Researcher: The target is a STAS/SEC14 domain-containing protein from Rufibacter: MIIHSGIVTLDFDPDTEILVTEMPDVSHLAAPEVGFCLDVILDSIRGFHVEGLLLDATQSPEGAGDGANGDLARKFTEELGSTCVRKVARIGTADALGMQEAAQPQTIARPFFRDFATKPEGMRWLMDK

The starting binder is a nanobody: QVQLQESGGGLVQAGGSLRLSCAASERHVRVNLWGWFRQAPGREREFLAQIKSDDGSTYYAESVKDRTTISRDNAKNTVYLEMNNLNADDTGIYFCAASFSDRDDTRKIQLYWGQGTQVTVSS

The predicted pose of the binder on its target:
């Protein structure tokens, strides 16, 4: 019997309002599968009152997927703008998947993104409200 | 472990209709979001439709939205896909996917994929 186990793990803490996610190694997934992983995250963000999002991407090799995954990251970032998420901490990749911290003048509202080497650093930043 | 089982595949005549179902095997989980995908021979996997279990809201891929309906039955932990006016380009393996939470701990969510079911459209 073929069983497909969870690829994305999400854990929400209502006391801190932080959603911790573990992304799979996306280099083994087709773009629509990565897109659905992101939709699951968005659904959870809308189902819980999430103000901080931690994205643990340590399972993916650096630069996993060009083009299609970049477009998915851009769409995901745009969708976050319609949520209560204010900060996104990305763990374990130097690649820029989110928006640049330098923003266009005051006409763009979006969550702030920051990269961290470790979960504790990212969590501390998310908890600094 | 949760298992997703697709059914309703097989041979369909061009111009005909496809009716698929996908059921979750575990009763102690709650499905939050269902999705349907397919992969045609020599093509990339493509998203078809998704539905939220709680309010039934849907989202469809533009290429199929005019002939596709997704629905669910929460009591049976089952999602359905209906697609009309099939053609040869609809031949492929159709997969369901779902995000689940434990009924006792809704803060933890996992994503599962089905094994797929073959659909073949003949003319």
């Amino acid at each position: 019997m073929i069983i497909h186990s969870g690829i994305v793990t999400l854990d929400f803490d209502p006391d801190t309002e932080i959603l911790v996610t573990e992304m799979p190694d996306v280099s083994h997934l087709a773009a629509p599968e990565v897109g659905f992983c992101l939709d699951v995250i968005l659904d959870s963000i809308r189902g819980f009152h999430v103000e901080g999002l931690l994205l643990d991407a340590t399972q993916s090799p650096e630069g996993a997927g060009d083009g299609a995954n970049g477009d998915l990251a851009r769409k995901f970032t745009e969708e976050l703008g319609s949520t209560c998420v204010r900060k996104v901490a990305r763990i374990g990749t130097a690649d820029a998947l989110g928006m640049q911290e330098a923003a266009q003048p005051q006409t763009i509202a979006r969550p702030f993104f920051r990269d961290f080497a470790t979960k504790p650093e990212g969590m501390r930043w998310l908890m600094d409200k | 472990q949760v298992q997703l089982q697709e059914s309703g595949g097989g041979l369909v005549q061009a111009g005909g209709s496809l009716r698929l179902s996908c059921a979750a095997s575990e009763r102690h989980v709650r499905v939050n979001l269902w999705g349907w995908f397919r992969q045609a021979p020599g093509r990339e996997r493509e998203f078809l439709a998704q539905i939220k279990s709680d309010d039934g809201s849907t989202y469809y891929a533009e290429s199929v939205k005019d002939r596709t309906t997704i629905s669910r039955d929460n009591a049976k932990n089952t999602v359905y896909l209906e697609m009309n006016n099939l053609n040869a380009d609809d031949t492929g393996i159709y997969f369901c996917a779902a995000s689940f939470s434990d009924r006792d701990d809704t803060r933890k969510i996992q994503l599962y994929w089905g094994q797929g079911t073959q659909v073949t459209v003949s003319s």

Where do they meet?

Modeller: All the structures and binding effects here are computed, not measured in a laboratory. Numbering runs sequentially along each chain, without an antibody scheme. Binder L33, F37, A97, L111 and W113 gather around F36 on a target helix, flanked by salt bridges from binder R45 to target E33 and binder K52 to target D43. In CDR3, R107 and I109 make backbone hydrogen bonds with target F12 and L10, respectively.

Researcher: How does G35D+R107Y stack up against the starting design?

Modeller: Far behind in predicted binding, so the start remains the current lead. Binder G35 grazes target F36, while R107 rests against target P14. The variant has no reliable pose. A charge beside F36 could be costly, but the two substitutions cannot be separated.

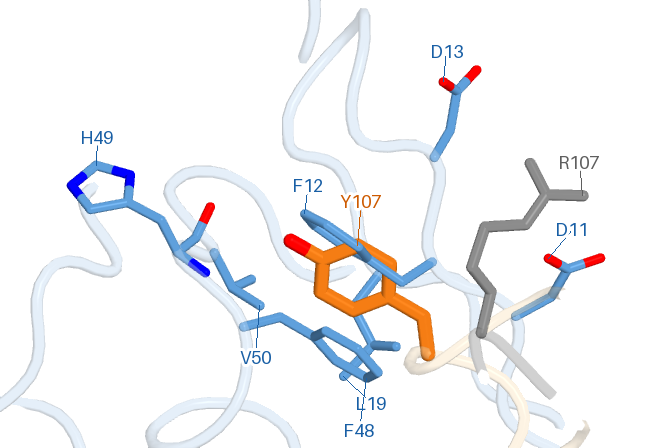
R107Y overlaid on the earlier pose near target D11, F12 and F48, with the old side chain gray, the new one orange and target residues blue. The close-ups each come from a single predicted structure, whose polar contacts are dashed; a bond that most other predictions lack is treated as absent in the text.

Researcher: In what direction, if any, would L33Y+K52F move binding?

Modeller: Sharply downward, by prediction. Binder L33 lies against target F36, D39 and V40, and K52 pairs with target D43. The variant cannot be placed reliably; two aromatic rings may crowd the helix.

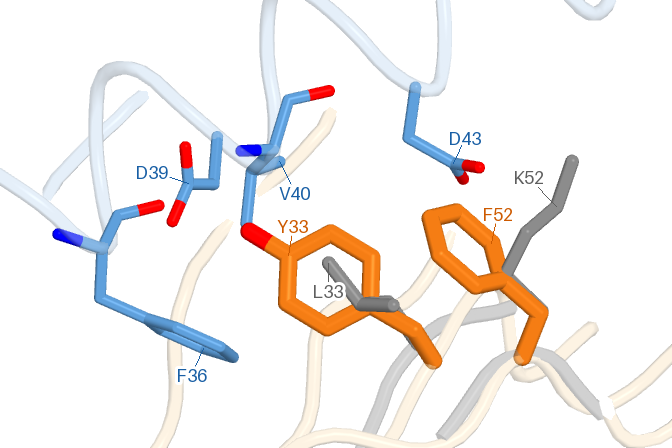
L33Y+K52F overlaid on the earlier pose beside target F36, D39, V40 and D43.

Researcher: Characterise the effect of L33I+W34Q.

Modeller: Unfavourable: predicted binding suffers. Binder I33 keeps target F36 and V40 but trades D39 for D43, while position 34 only brushes F36 either way. Binder F37 gains contact with target E33, and binder D54 approaches the similarly charged target D43. That repulsion might contribute, as might removing a tryptophan that could support the nanobody's fold.

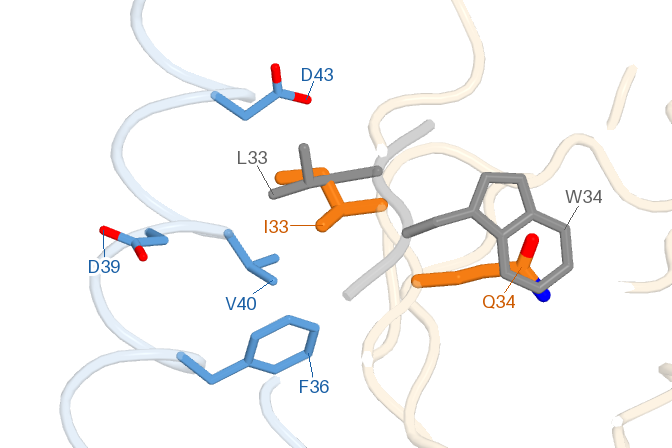
L33I+W34Q with target F36, D39, V40 and D43.

Researcher: What would you expect D102S+Q110S to do to binding strength?

Modeller: Probably strengthen it, according to the predictions, and this becomes the current lead. Position 102 has no lasting target contact before or after. Binder Q110 skims target V8 and T9, whereas S110 skims H4, G6 and I7.

The pose shifts. Binder R107 moves its backbone bond from target F12 to L10 and gains packing and a salt bridge with target D11. Binder R45 gives up its packing against target E33, as does S99 against target V40. The smaller serine at 110 may let CDR3 realign along the strand, though neither substitution is tested alone.

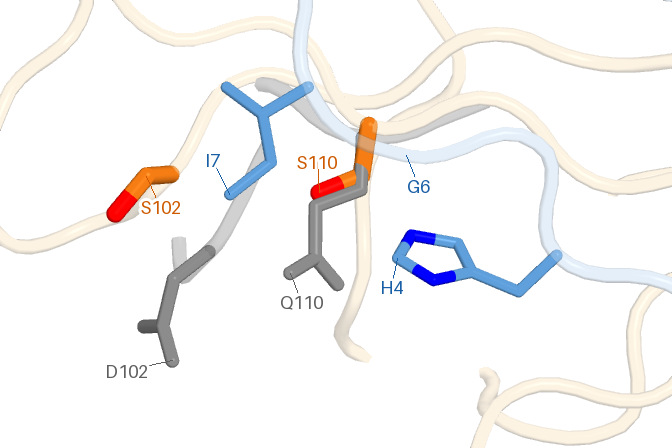
D102S+Q110S with target H4, G6 and I7, the old binder overlaid on the new pose.

Researcher: Is binding diminished in K108Q+Y112F?

Modeller: Yes, greatly, in the prediction. In the current lead, K108 leans on target I7 and Y112 on target H4. No dependable pose emerges for the variant, and those contacts do not explain why such mild substitutions cost so much.

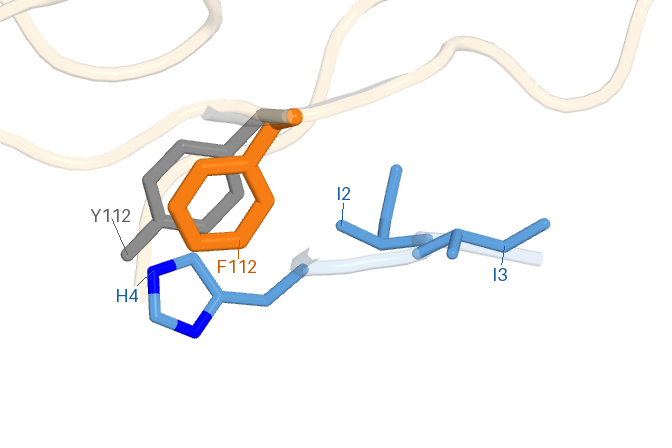
Y112F overlaid on the earlier pose near target I2, I3 and H4.

Researcher: With A97T+I109M, does the binder hold on any differently?

Modeller: Yes, it is predicted to lose much of its hold. Binder A97 sits against target F36, while I109 now bonds to the backbone of target V8 and nestles against L10 and V40. The variant's placement is uncertain. Threonine's extra bulk or methionine's longer reach may fit these hydrophobic spaces poorly.

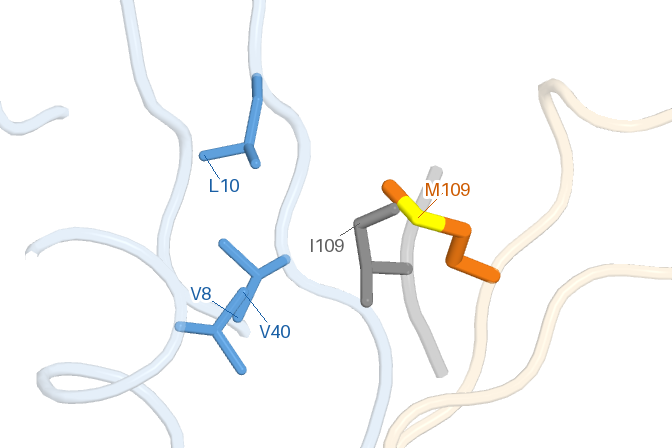
I109M overlaid on the earlier pose among target V8, L10 and V40.

Researcher: How does H28F+L33I compare with the current lead?

Modeller: Behind it on predicted binding. Neither residue at 28 steadily engages the target. Binder I33 touches target F36 and D43, giving up leucine's contacts with D39 and V40. Both variants containing L33I lose the D39 contact, suggesting that where the side chain branches matters, although each carries another substitution.

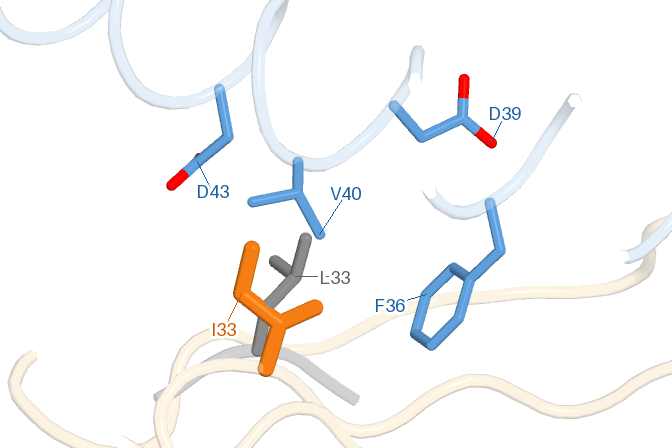
L33I beside target F36, D39, V40 and D43.

Researcher: Which way, if any, would Y59R+S99A move binding?

Modeller: Upward, as modelled, and both join the current lead. Binder Y59 only grazes target E79, whereas R59 forms a salt bridge with target D39. Binder S99 lightly touches target F36 and V40, whereas A99 settles against F36. A positive charge suits the acidic helix and a methyl group suits the ring, so either could contribute.

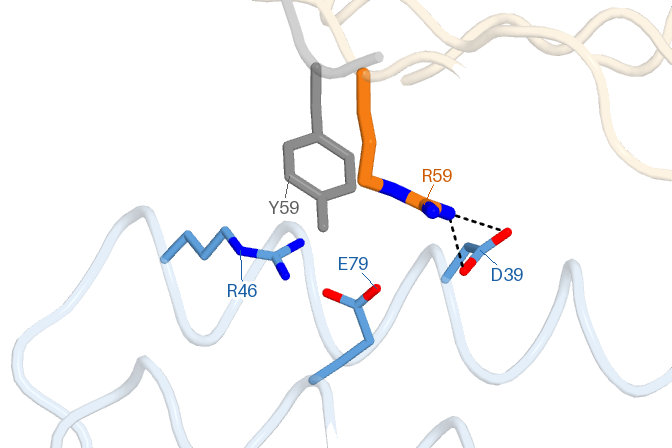
Y59R with target D39, R46 and E79.

Researcher: How would you characterise K52D+R103P?

Modeller: Favourable: predicted binding improves, and both are carried forward. Position 52 still lies against target D43, but the salt bridge gives way to neighbouring negative charges. Position 103 has no steady target contact as either residue. The contacts do not explain the gain. Proline might stiffen CDR3 helpfully, but that is conjecture.

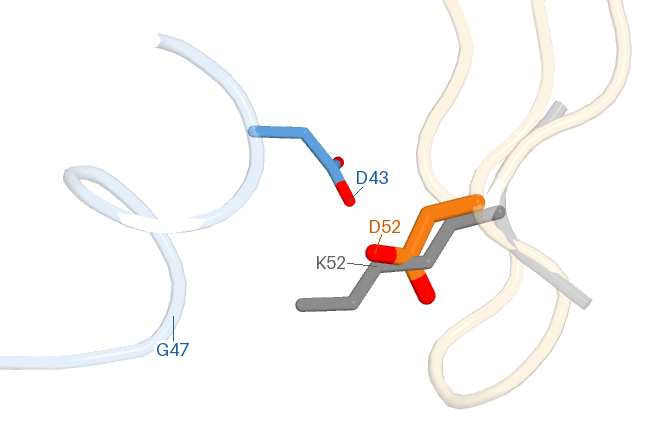
K52D near target D43 and G47.

Researcher: What would you expect from G35E+L111P?

Modeller: Much weaker predicted binding, with no trustworthy pose. Binder L111 makes backbone hydrogen bonds with target S5 and G6 and fits against V8, F36, C37 and V40. Proline lacks a backbone NH and could disrupt that pairing, while glutamate at 35 would bring charge near target F36.

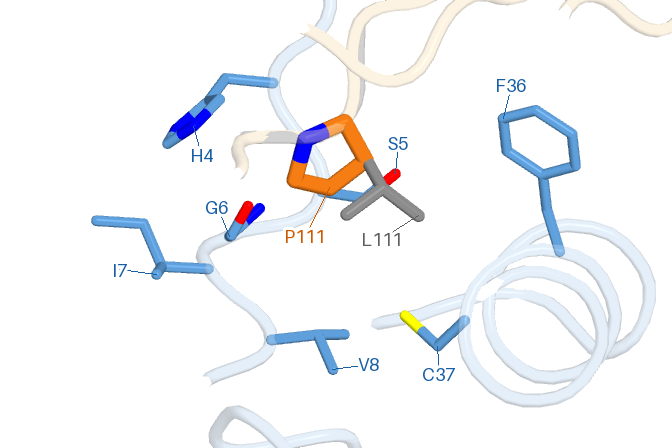
L111P overlaid on the earlier pose near target S5, G6, V8, F36 and C37.

Researcher: Does L33V+G35R diminish binding?

Modeller: Yes, the computed loss is large, and the pose is unresolved. Valine may be too short to match binder L33's reach across target F36, D39, V40 and D43. Arginine may not fit where glycine borders target F36.

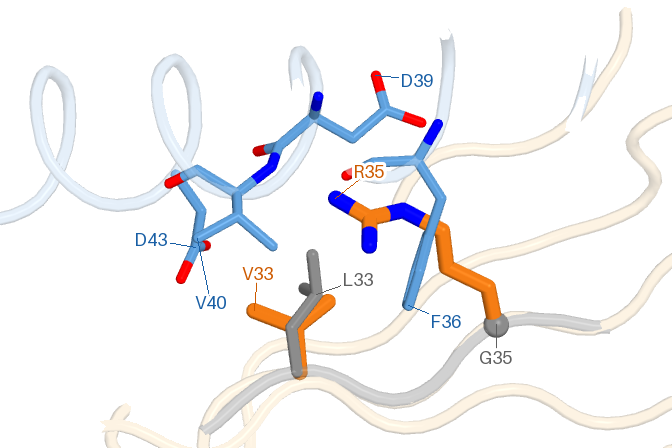
L33V+G35R overlaid on the earlier pose beside target F36, D39, V40 and D43.

Researcher: If we swap in L33F+I109G, does the hold change?

Modeller: Yes, it is expected to loosen greatly. No reliable arrangement emerges, but glycine removes the side chain that meets target L10 and V40 and may make the paired backbone more flexible. Phenylalanine could also be too bulky for leucine's place on the helix.

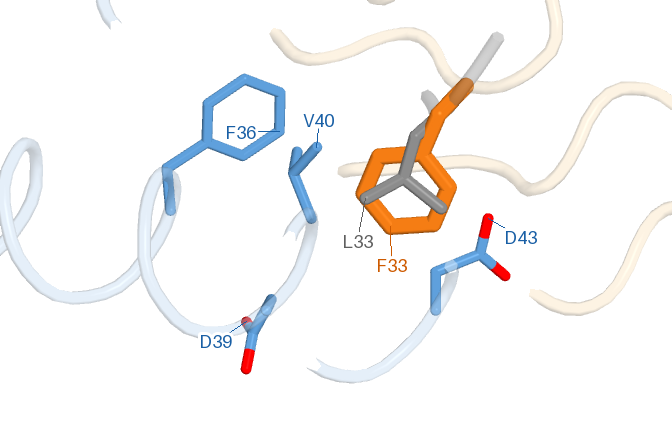
L33F with target F36, D39, V40 and D43.

Researcher: How does D52K+R59Y stack up against the current lead?

Modeller: Far behind, by prediction. Binder K52 regains its salt bridge with target D43, but Y59 loses the bridge to target D39 and merely brushes K75 and E79. Binder Q50's hydrogen bond to target D39 also goes, as does binder L33's contact with target D43. Since A99 and P103 remain, the pair at 52 and 59 matters in its own right. Engaging D39 may be worth more than bridging to D43.

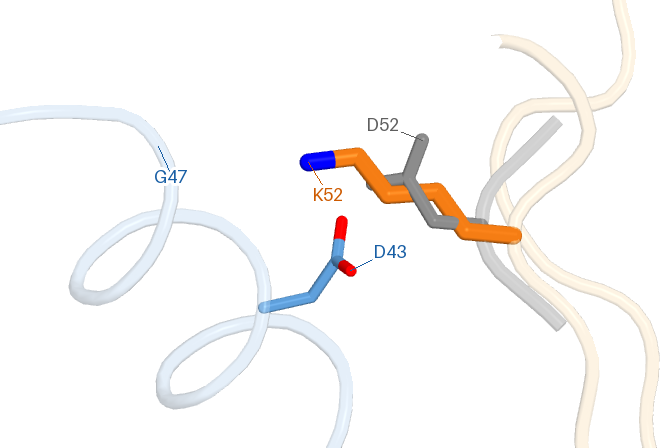
D52K near target D43 and G47.

Researcher: In what direction would L33S+S110R take binding, if any?

Modeller: Steeply downward in the prediction, leaving no settled pose. Serine would give up much of binder L33's hydrophobic contact with the helix. Arginine at 110 might crowd target H4, G6 and I7, which serine only skims.

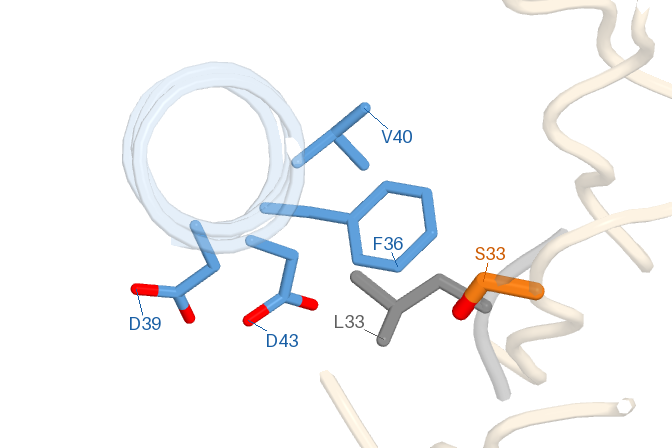
L33S beside target F36, D39, V40 and D43.

Researcher: Characterise the effect of G35A+L111Y.

Modeller: Strongly unfavourable for modelled binding. Binder A35 now presses on target F36. Y111 spreads across target S5 through V8, P24, F36 and C37, but loses V40 and the backbone bond to S5. Binder Q39 and F95 pick up target M1 and I3, and binder Y112 moves from target H4 to S5. Meanwhile, binder Q50 loses its bond to target D39, and D52 its packing against target D43. Added bulk seems to displace the binder from more useful contacts.

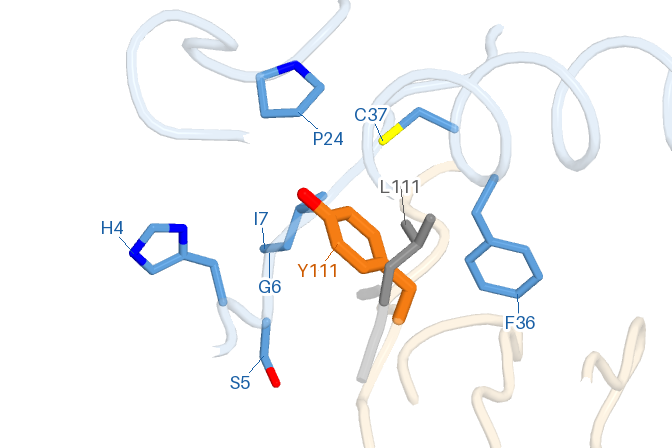
L111Y among target S5, G6, I7, P24, F36 and C37.

Researcher: What should L33Y+G35I do to binding strength, if anything?

Modeller: The prediction is a severe weakening, without a credible pose. Binder L33 already meets target F36 and G35 borders it, so enlarging both plausibly leaves too little room for the ring.

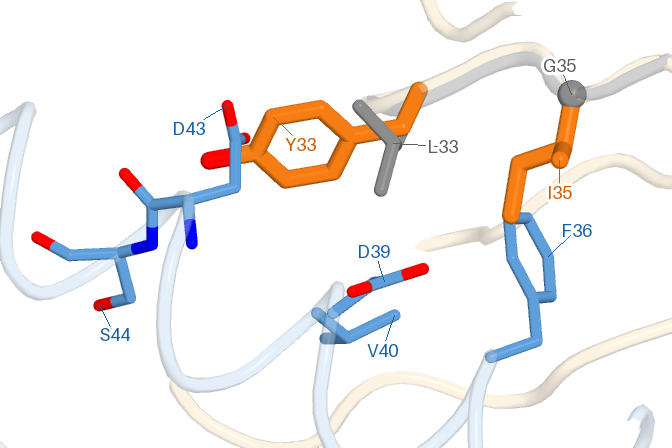
L33Y+G35I overlaid on the earlier pose near target F36, D39, V40, D43 and S44.

Researcher: Is binding diminished in R59W+S110D?

Modeller: Yes, predicted binding falls a long way, and the variant has no dependable placement. Tryptophan cannot reproduce binder R59's salt bridge with target D39. Aspartate adds charge beside target H4, G6 and I7, possibly disturbing the strand pairing.

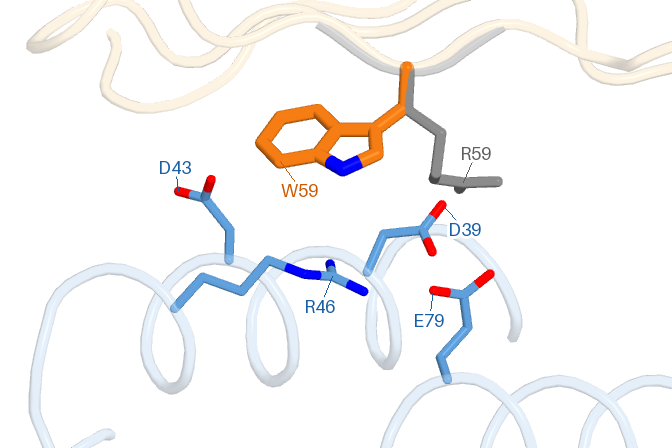
R59W overlaid on the earlier pose near target D39, D43, R46 and E79.

Researcher: Which design comes out best overall?

Modeller: The one carrying K52D+Y59R+S99A+D102S+R103P+Q110S. Its interface is confidently modelled, and it is predicted to bind far better than the start: QVQLQESGGGLVQAGGSLRLSCAASERHVRVNLWGWFRQAPGREREFLAQIDSDDGSTRYAESVKDRTTISRDNAKNTVYLEMNNLNADDTGIYFCAAAFSSPDDTRKISLYWGQGTQVTVSS

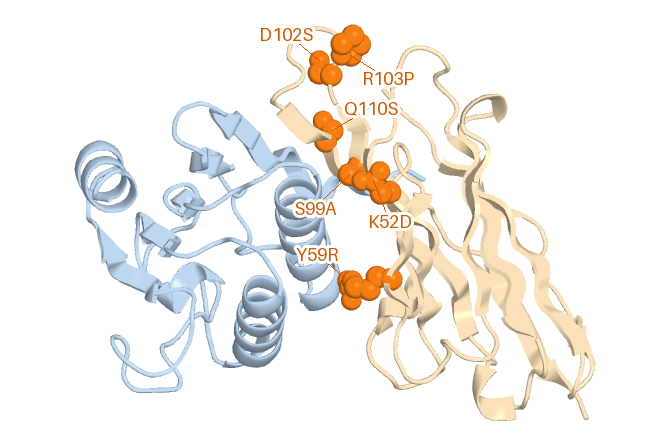
The final complex, with the target pale blue, the binder pale orange and side chains that differ from the start as orange spheres.

Researcher: What does this target want from a binder?

Modeller: The predictions favour a close hydrophobic fit around target F36, built from binder L33, F37, L111 and W113, with small residues at G35, A97 and A99. They also favour CDR3 running along the target's N-terminal strands, with backbone bonds from binder R107, I109, L111 and W113. Binder I109 covers target L10 and V40, K108 and Y112 rest on target I7 and H4, and position 110 holds a small, neutral serine.

Around that core, they favour binder arginines at 45, 59 and 107 facing target E33, D39 and D11, with binder Q50 also bonding to D39. A salt bridge to target D43 appears dispensable.

Because substitutions come in pairs, individual preferences remain inferences. Still, every variant that replaces L33, I109 or L111, enlarges G35, puts a charge at 110 or removes R59 is predicted to bind worse, so those are the changes to avoid.